A leucine stands out from a helix of the target, a carrier domain-containing protein from the FCB group, in a hydrophobic strip with acidic residues at both ends. A 78-residue minibinder lies across this strip. All structures and binding effects here are computed, and nothing was measured experimentally.

Target sequence: MATGTWEKLRMLVSKQFSIHQRHIKPDTNIYADLGADELDILNLSIRVEETFNIHIPNEKLATLRGRAEGIVALIATLSCEQRPARTLGTLNSQGK

Starting binder: PSEEELIREIRRLIREGLEQQSKIQRLLIEIYRLRIRESGEDEEEALEKLFEIFEGLEYFREHGNVEEAERFVDRMLQ

The two are predicted to dock like this:
Amino acid sequence: MATGTWEKLRMLVSKQFSIHQRHIKPDTNIYADLGADELDILNLSIRVEETFNIHIPNEKLATLRGRAEGIVALIATLSCEQRPARTLGTLNSQGK
Amino acid sequence: PSEEELIREIRRLIREGLEQQSKIQRLLIEIYRLRIRESGEDEEEALEKLFEIFEGLEYFREHGNVEEAERFVDRMLQ
Repeated sequence: MATGTWEKLRMLVSKQFSIHQRHIKPDTNIYADLGADELDILNLSIRVEETFNIHIPNEKLATLRGRAEGIVALIATLSCEQRPARTLGTLNSQGK
Repeated sequence: PSEEELIREIRRLIREGLEQQSKIQRLLIEIYRLRIRESGEDEEEALEKLFEIFEGLEYFREHGNVEEAERFVDRMLQ
């Protein structure tokens, strides 16, 4: 899961900022290293929401200004929180 | 693409239904990039307008009113 999330995020960042995926590392800062402005951050958030089928609350957008690994963590958190209830029951390791 | 062309595409996407909301949102961002670059619009003010439009479109998506959504976007972009 985390591996697939990372690869997808790296592809999104690569396409949006026109840089090769190999230059995007877990510690890459979207804002400082890639020169993103606030419209870039908003656009990236929209692409992330679509790709991962999640909703990023406005108060969480600041995470996208930071390191790529922090964005992966946000995606994982929101994906877990926003999963359909039936799926959560199936995973049961949290309930046991 | 000119602002007029972007607005026409947004109207087309709204009329097809609000299923392509992410694409509409990205076109709205491009309109405000043009306004910042070409007309000197303040970036923070542009973000505030974009958030307002996004909230309105989400409301219309949830309530299924395409005609009202189109009029709303036209009003916000005037």

That leucine is target L42, flanked by L39 and I46. The binder meets it with helices 2 and 3. Each step mutates the running best, initially this starting design.

## Step 1: S22R and F54V

Binder S22 hydrogen-bonds to target E50, and binder F54 rests on target L42 and I46. Together, the mutations are strongly disfavored by the calculation. No reliable pose emerges, and although valine may cover the strip poorly, its effect cannot be separated from the arginine's.

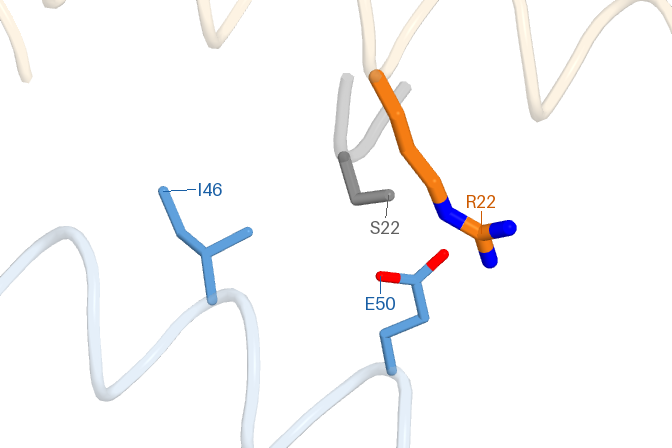
S22R overlaid on the earlier pose near target I46 and E50, with the old side chain gray, the new one orange and target residues blue. Each close-up shows one of several predicted models, with close polar atoms joined by dashes; the text goes by what most predictions agree on, which may be fewer bonds.

## Step 2: L50W

Binder L50 sits against target L42. Tryptophan is predicted to weaken binding greatly. The complex cannot be placed with confidence, perhaps because the large ring lacks room.

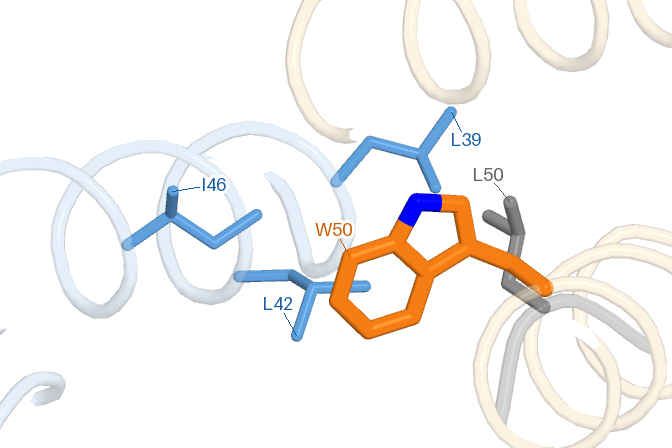
L50W overlaid on the earlier pose, with target L39, L42 and I46.

## Step 3: F51K

Binder F51 contacts target L42 and L61. With lysine, predicted affinity is essentially unchanged, and the mutation is not kept. K51 only grazes target N58 and L61, and binder L47 loses target L39, so the ring's packing appears dispensable.

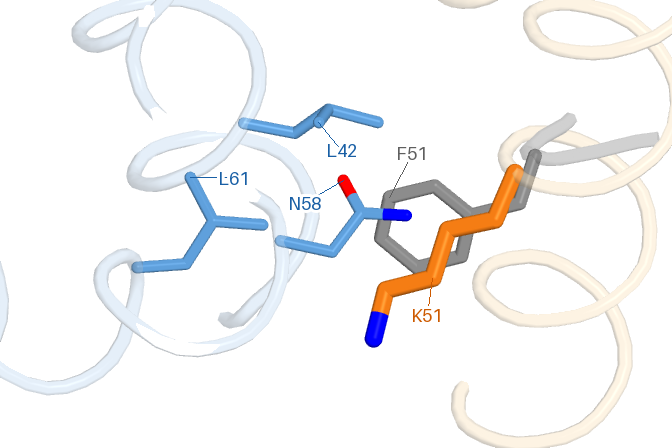
F51K with target L42, N58 and L61.

## Step 4: E58F

Binder E58, on helix 3, has no stable target contact. Phenylalanine is computed to be about neutral and is set aside. It finds no partner either, while binder Q25 loses its contact with target I46.

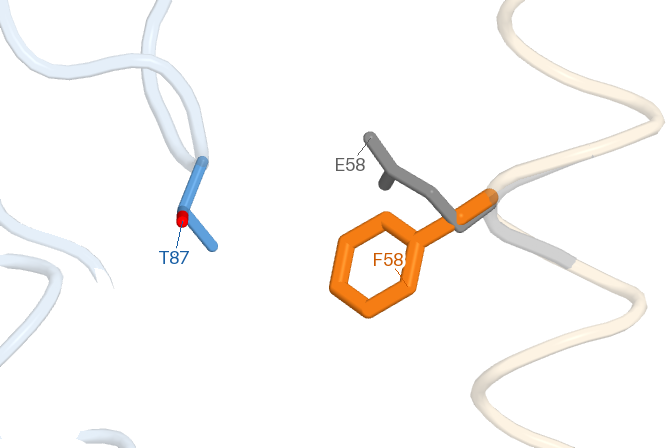
E58F with target T87, the old binder overlaid on the new pose.

## Step 5: L47E and F51Y

Binder L47 lies against target E38 and L39, and binder F51 against target L42 and L61. Predicted affinity decreases sharply. There is no dependable pose to inspect, but a glutamate beside target E38 could be repelled, and the tyrosine may also contribute.

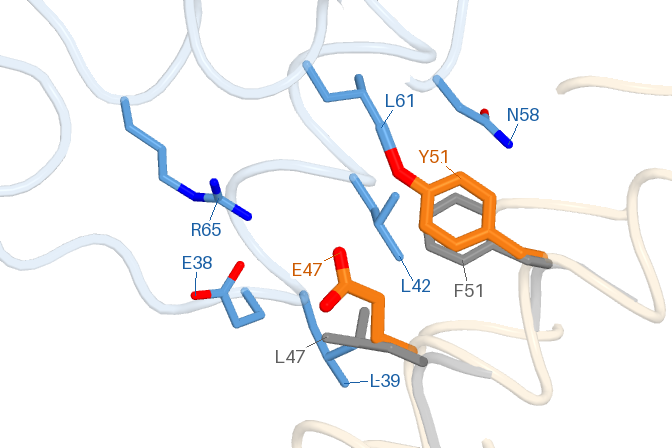
L47E and F51Y with target E38, L39, L42, N58, L61 and R65.

## Step 6: L47Y

Now binder L47 alone changes, at its contact with target E38 and L39. The mutation is expected to reduce affinity greatly. The docking is again uncertain, suggesting that tyrosine fits this spot less well than the smaller leucine.

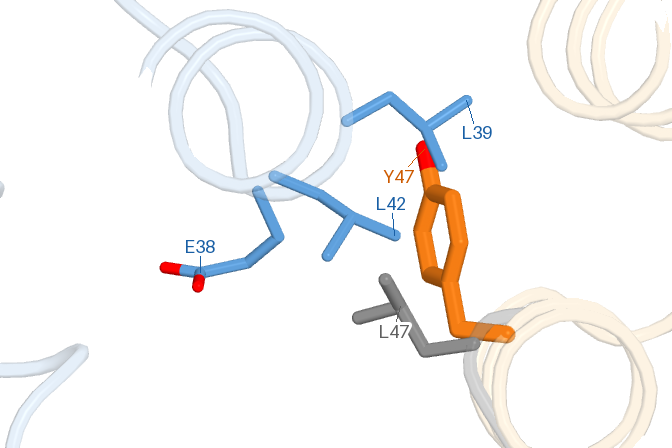
L47Y overlaid on the earlier pose, with target E38, L39 and L42.

## Step 7: R26L and F51K

Binder R26 touches target N43 and R47 and forms a salt bridge with target E50, while binder F51 contacts target L42 and L61. The pair is predicted to strengthen binding greatly and becomes the running best.

L26 nestles against target N43, I46 and R47, whereas K51 makes no lasting contact. Since F51K alone was neutral, R26L probably drives the gain. Leucine adds nonpolar contact and removes a positive charge beside target R47, apparently outweighing the lost salt bridge.

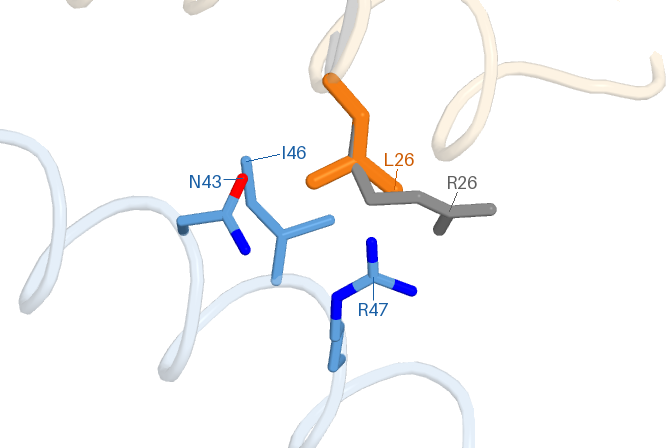
R26L with target N43, I46 and R47, the old binder overlaid on the new pose.

## Step 8: E55R

Binder E55, on helix 3, has no consistent partner on the target. Reversing its charge is computed to be highly unfavorable. The pose shifts, but arginine also lacks a partner, so the contacts do not explain the loss.

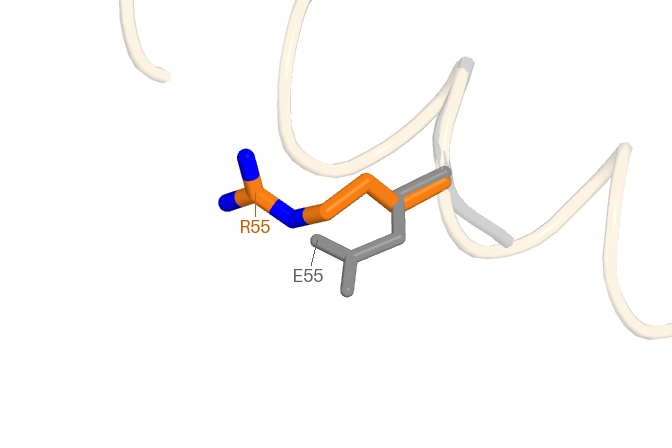
E55R, with no target residue close enough to draw.

## Step 9: L26R and E43K

Binder L26 touches target N43, I46 and R47. Binder E43 lies near the like-charged target D37 and hydrogen-bonds to the backbone of target E38. The calculation strongly disfavors this pair.

R26 regains its salt bridge to target E50, K43 forms one with target D37, and binder K51 and E55 reach target N58. Renewed repulsion from target R47 may outweigh all this, although E43K is never tested alone.

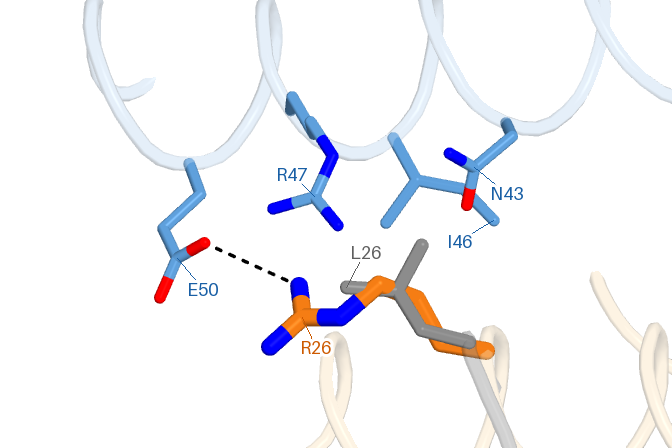
L26R with target N43, I46, R47 and E50.

## Step 10: E58F

Binder E58 still has no stable contact in the running best. This time phenylalanine is expected to enhance affinity, and it is carried forward.

F58 leans on target H55. Binder K51 now contacts target N58 and L61, and binder E55 hydrogen-bonds to target N58, though binder L26 loses target N43. The mutations from step 7 plausibly seat the binder so that the ring can reach the histidine.

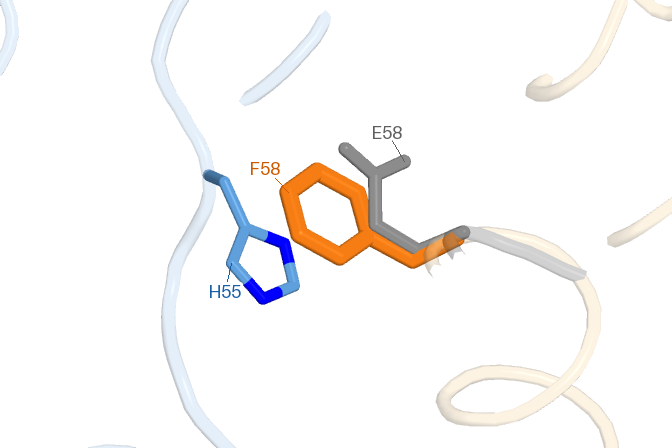
E58F with target H55, the old binder overlaid on the new pose.

## Step 11: E19M and F54L

Binder E19, in a loop, brushes target K96, and binder F54 covers target L42 and I46. Predicted affinity decreases. M19 has no persistent contact, and L54 keeps the ring's partners. Packing rearranges elsewhere and binder E43 loses its hydrogen bond to target E38, but neither mutation is clearly responsible.

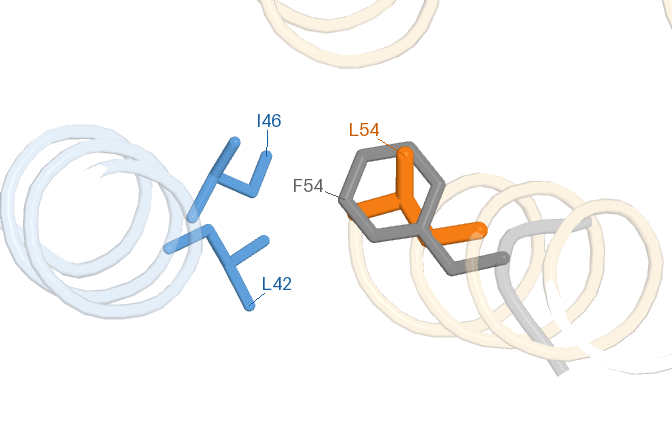
F54L with target L42 and I46.

## Step 12: R33A and F54Y

Binder R33 forms salt bridges with target D37 and D40 and touches target L39, while binder F54 lies on target L42 and I46. The combination is predicted to weaken binding.

Y54 keeps that packing, reaches target H55, and hydrogen-bonds to target E49 and the I56 backbone. A33 scarcely reaches target L39. The lost salt bridges probably cost more than tyrosine supplies.

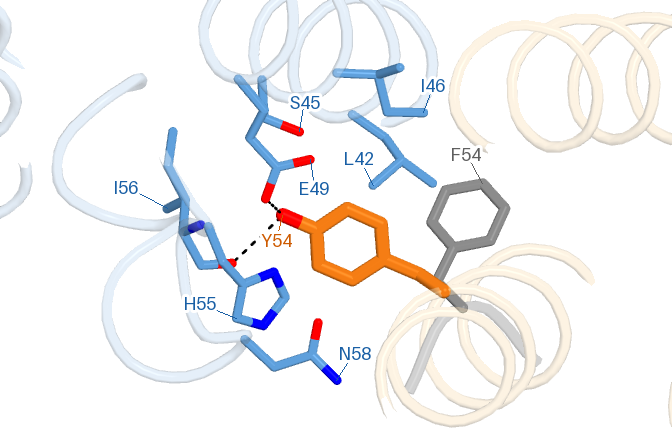
F54Y with target L42, I46, E49, H55 and I56.

## Step 13: E52I and F54K

Binder E52 has no regular target contact, and binder F54 still covers target L42 and I46. These mutations are favored by the calculation, and both join the running best.

K54 lies along target L42, forms a salt bridge with target E49 and hydrogen-bonds to the target I56 backbone. I52 just skims target N58, while binder E55 now hydrogen-bonds to target H55 and the N58 backbone. Lysine's nonpolar stem and charged tip seem suited to the strip's edge, though neither mutation is tested separately.

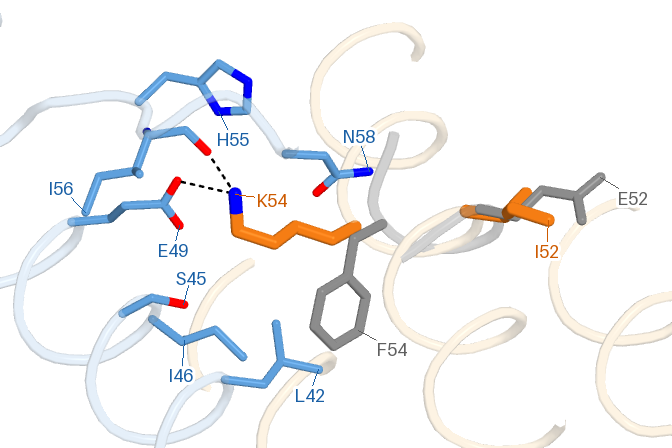
F54K and E52I with target L42, E49, H55, I56 and N58.

## Step 14: I29T and K51E

Binder I29 contacts target L42 and N43. Binder K51 touches target N58 and L61, with a backbone hydrogen bond to N58. The pair is computed to be unfavorable.

T29 hydrogen-bonds to target N43 but trades target L42 for L39, and E51 keeps the backbone bond while losing its packing against target N58. Poorer hydrophobic cover or extra negative charge near an acidic surface could be responsible.

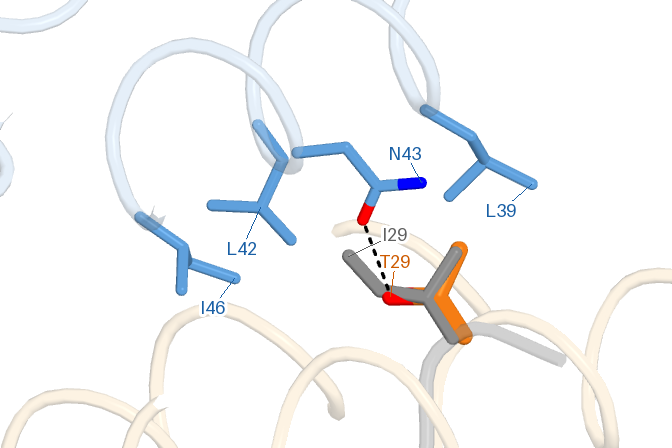
I29T with target L39, L42, N43 and I46.

## Step 15: I29V and L50F

Binder I29 and L50 both meet target L42, and I29 also meets target N43. A large decrease in predicted affinity follows. V29 touches only target L39, F50 spans target L42 and I46, and binder E55 loses its hydrogen bonds. Redistributing bulk around the central leucine may disturb how the helices sit.

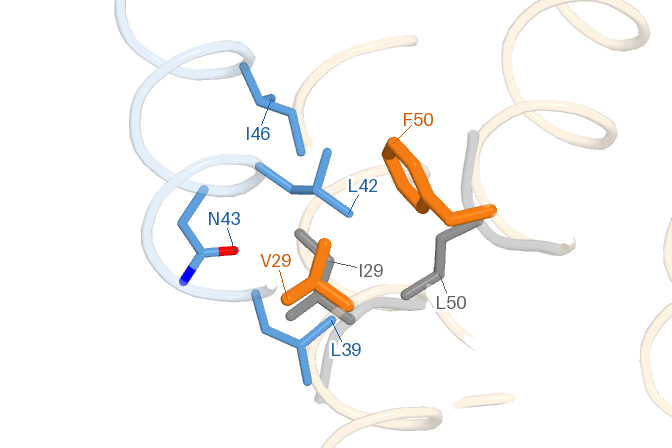
I29V and L50F with target L39, L42, N43 and I46.

## Step 16: R33Y and L50Y

Binder R33 engages target D37, L39 and D40, and binder L50 touches target L42. The tyrosines are expected to reduce affinity severely. No trustworthy pose results, plausibly because the charge pairing is gone and position 50 is crowded again.

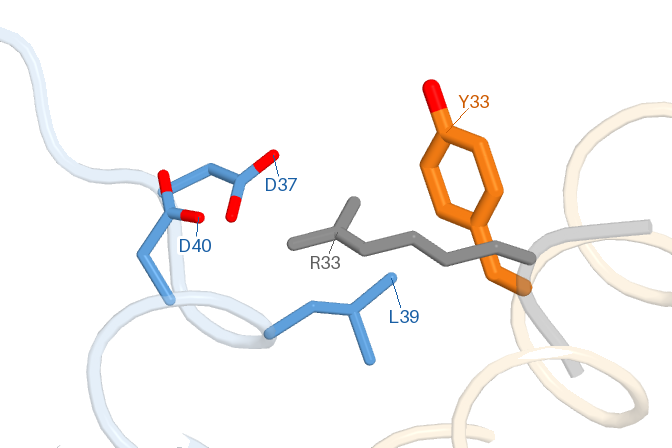
R33Y with target D37, L39 and D40.

## What the predictions favor

The overall best comes from step 13. It carries R26L, F51K, E52I, F54K and E58F, has a confidently modelled interface, and is predicted to bind far more strongly than the start.

Final binder: PSEEELIREIRRLIREGLEQQSKIQLLLIEIYRLRIRESGEDEEEALEKLKIIKEGLFYFREHGNVEEAERFVDRMLQ

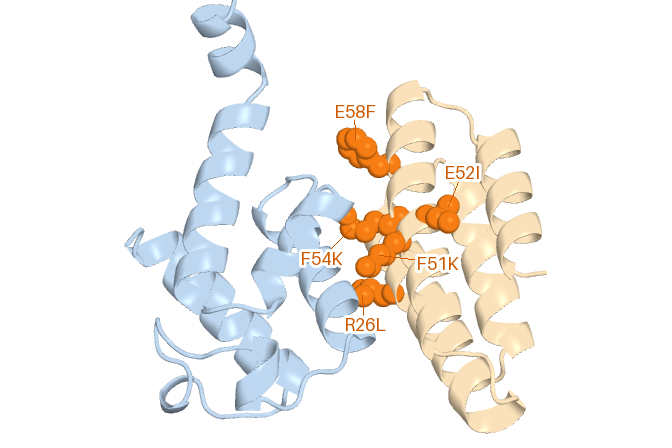
The final complex, with the target pale blue, the binder pale orange and side chains that differ from the start as orange spheres.

The predictions favor aliphatic side chains over the target's hydrophobic strip and its margins: binder L26, I29, L47 and L50. Around these, they favor binder R33 facing target D37 and D40, binder K54 reaching target E49, and, in the later background, an aromatic F58 against target H55. Binder position 51 tolerates lysine, and binder E55 supplies hydrogen bonds to target H55 and N58.

They disfavor designs with aromatics at binder positions 47 or 50, smaller residues at 29, arginine at 26 or 55, or no arginine at 33. Several of these warnings rest on paired mutations, and extra salt bridges or hydrogen bonds do not by themselves ensure higher predicted affinity.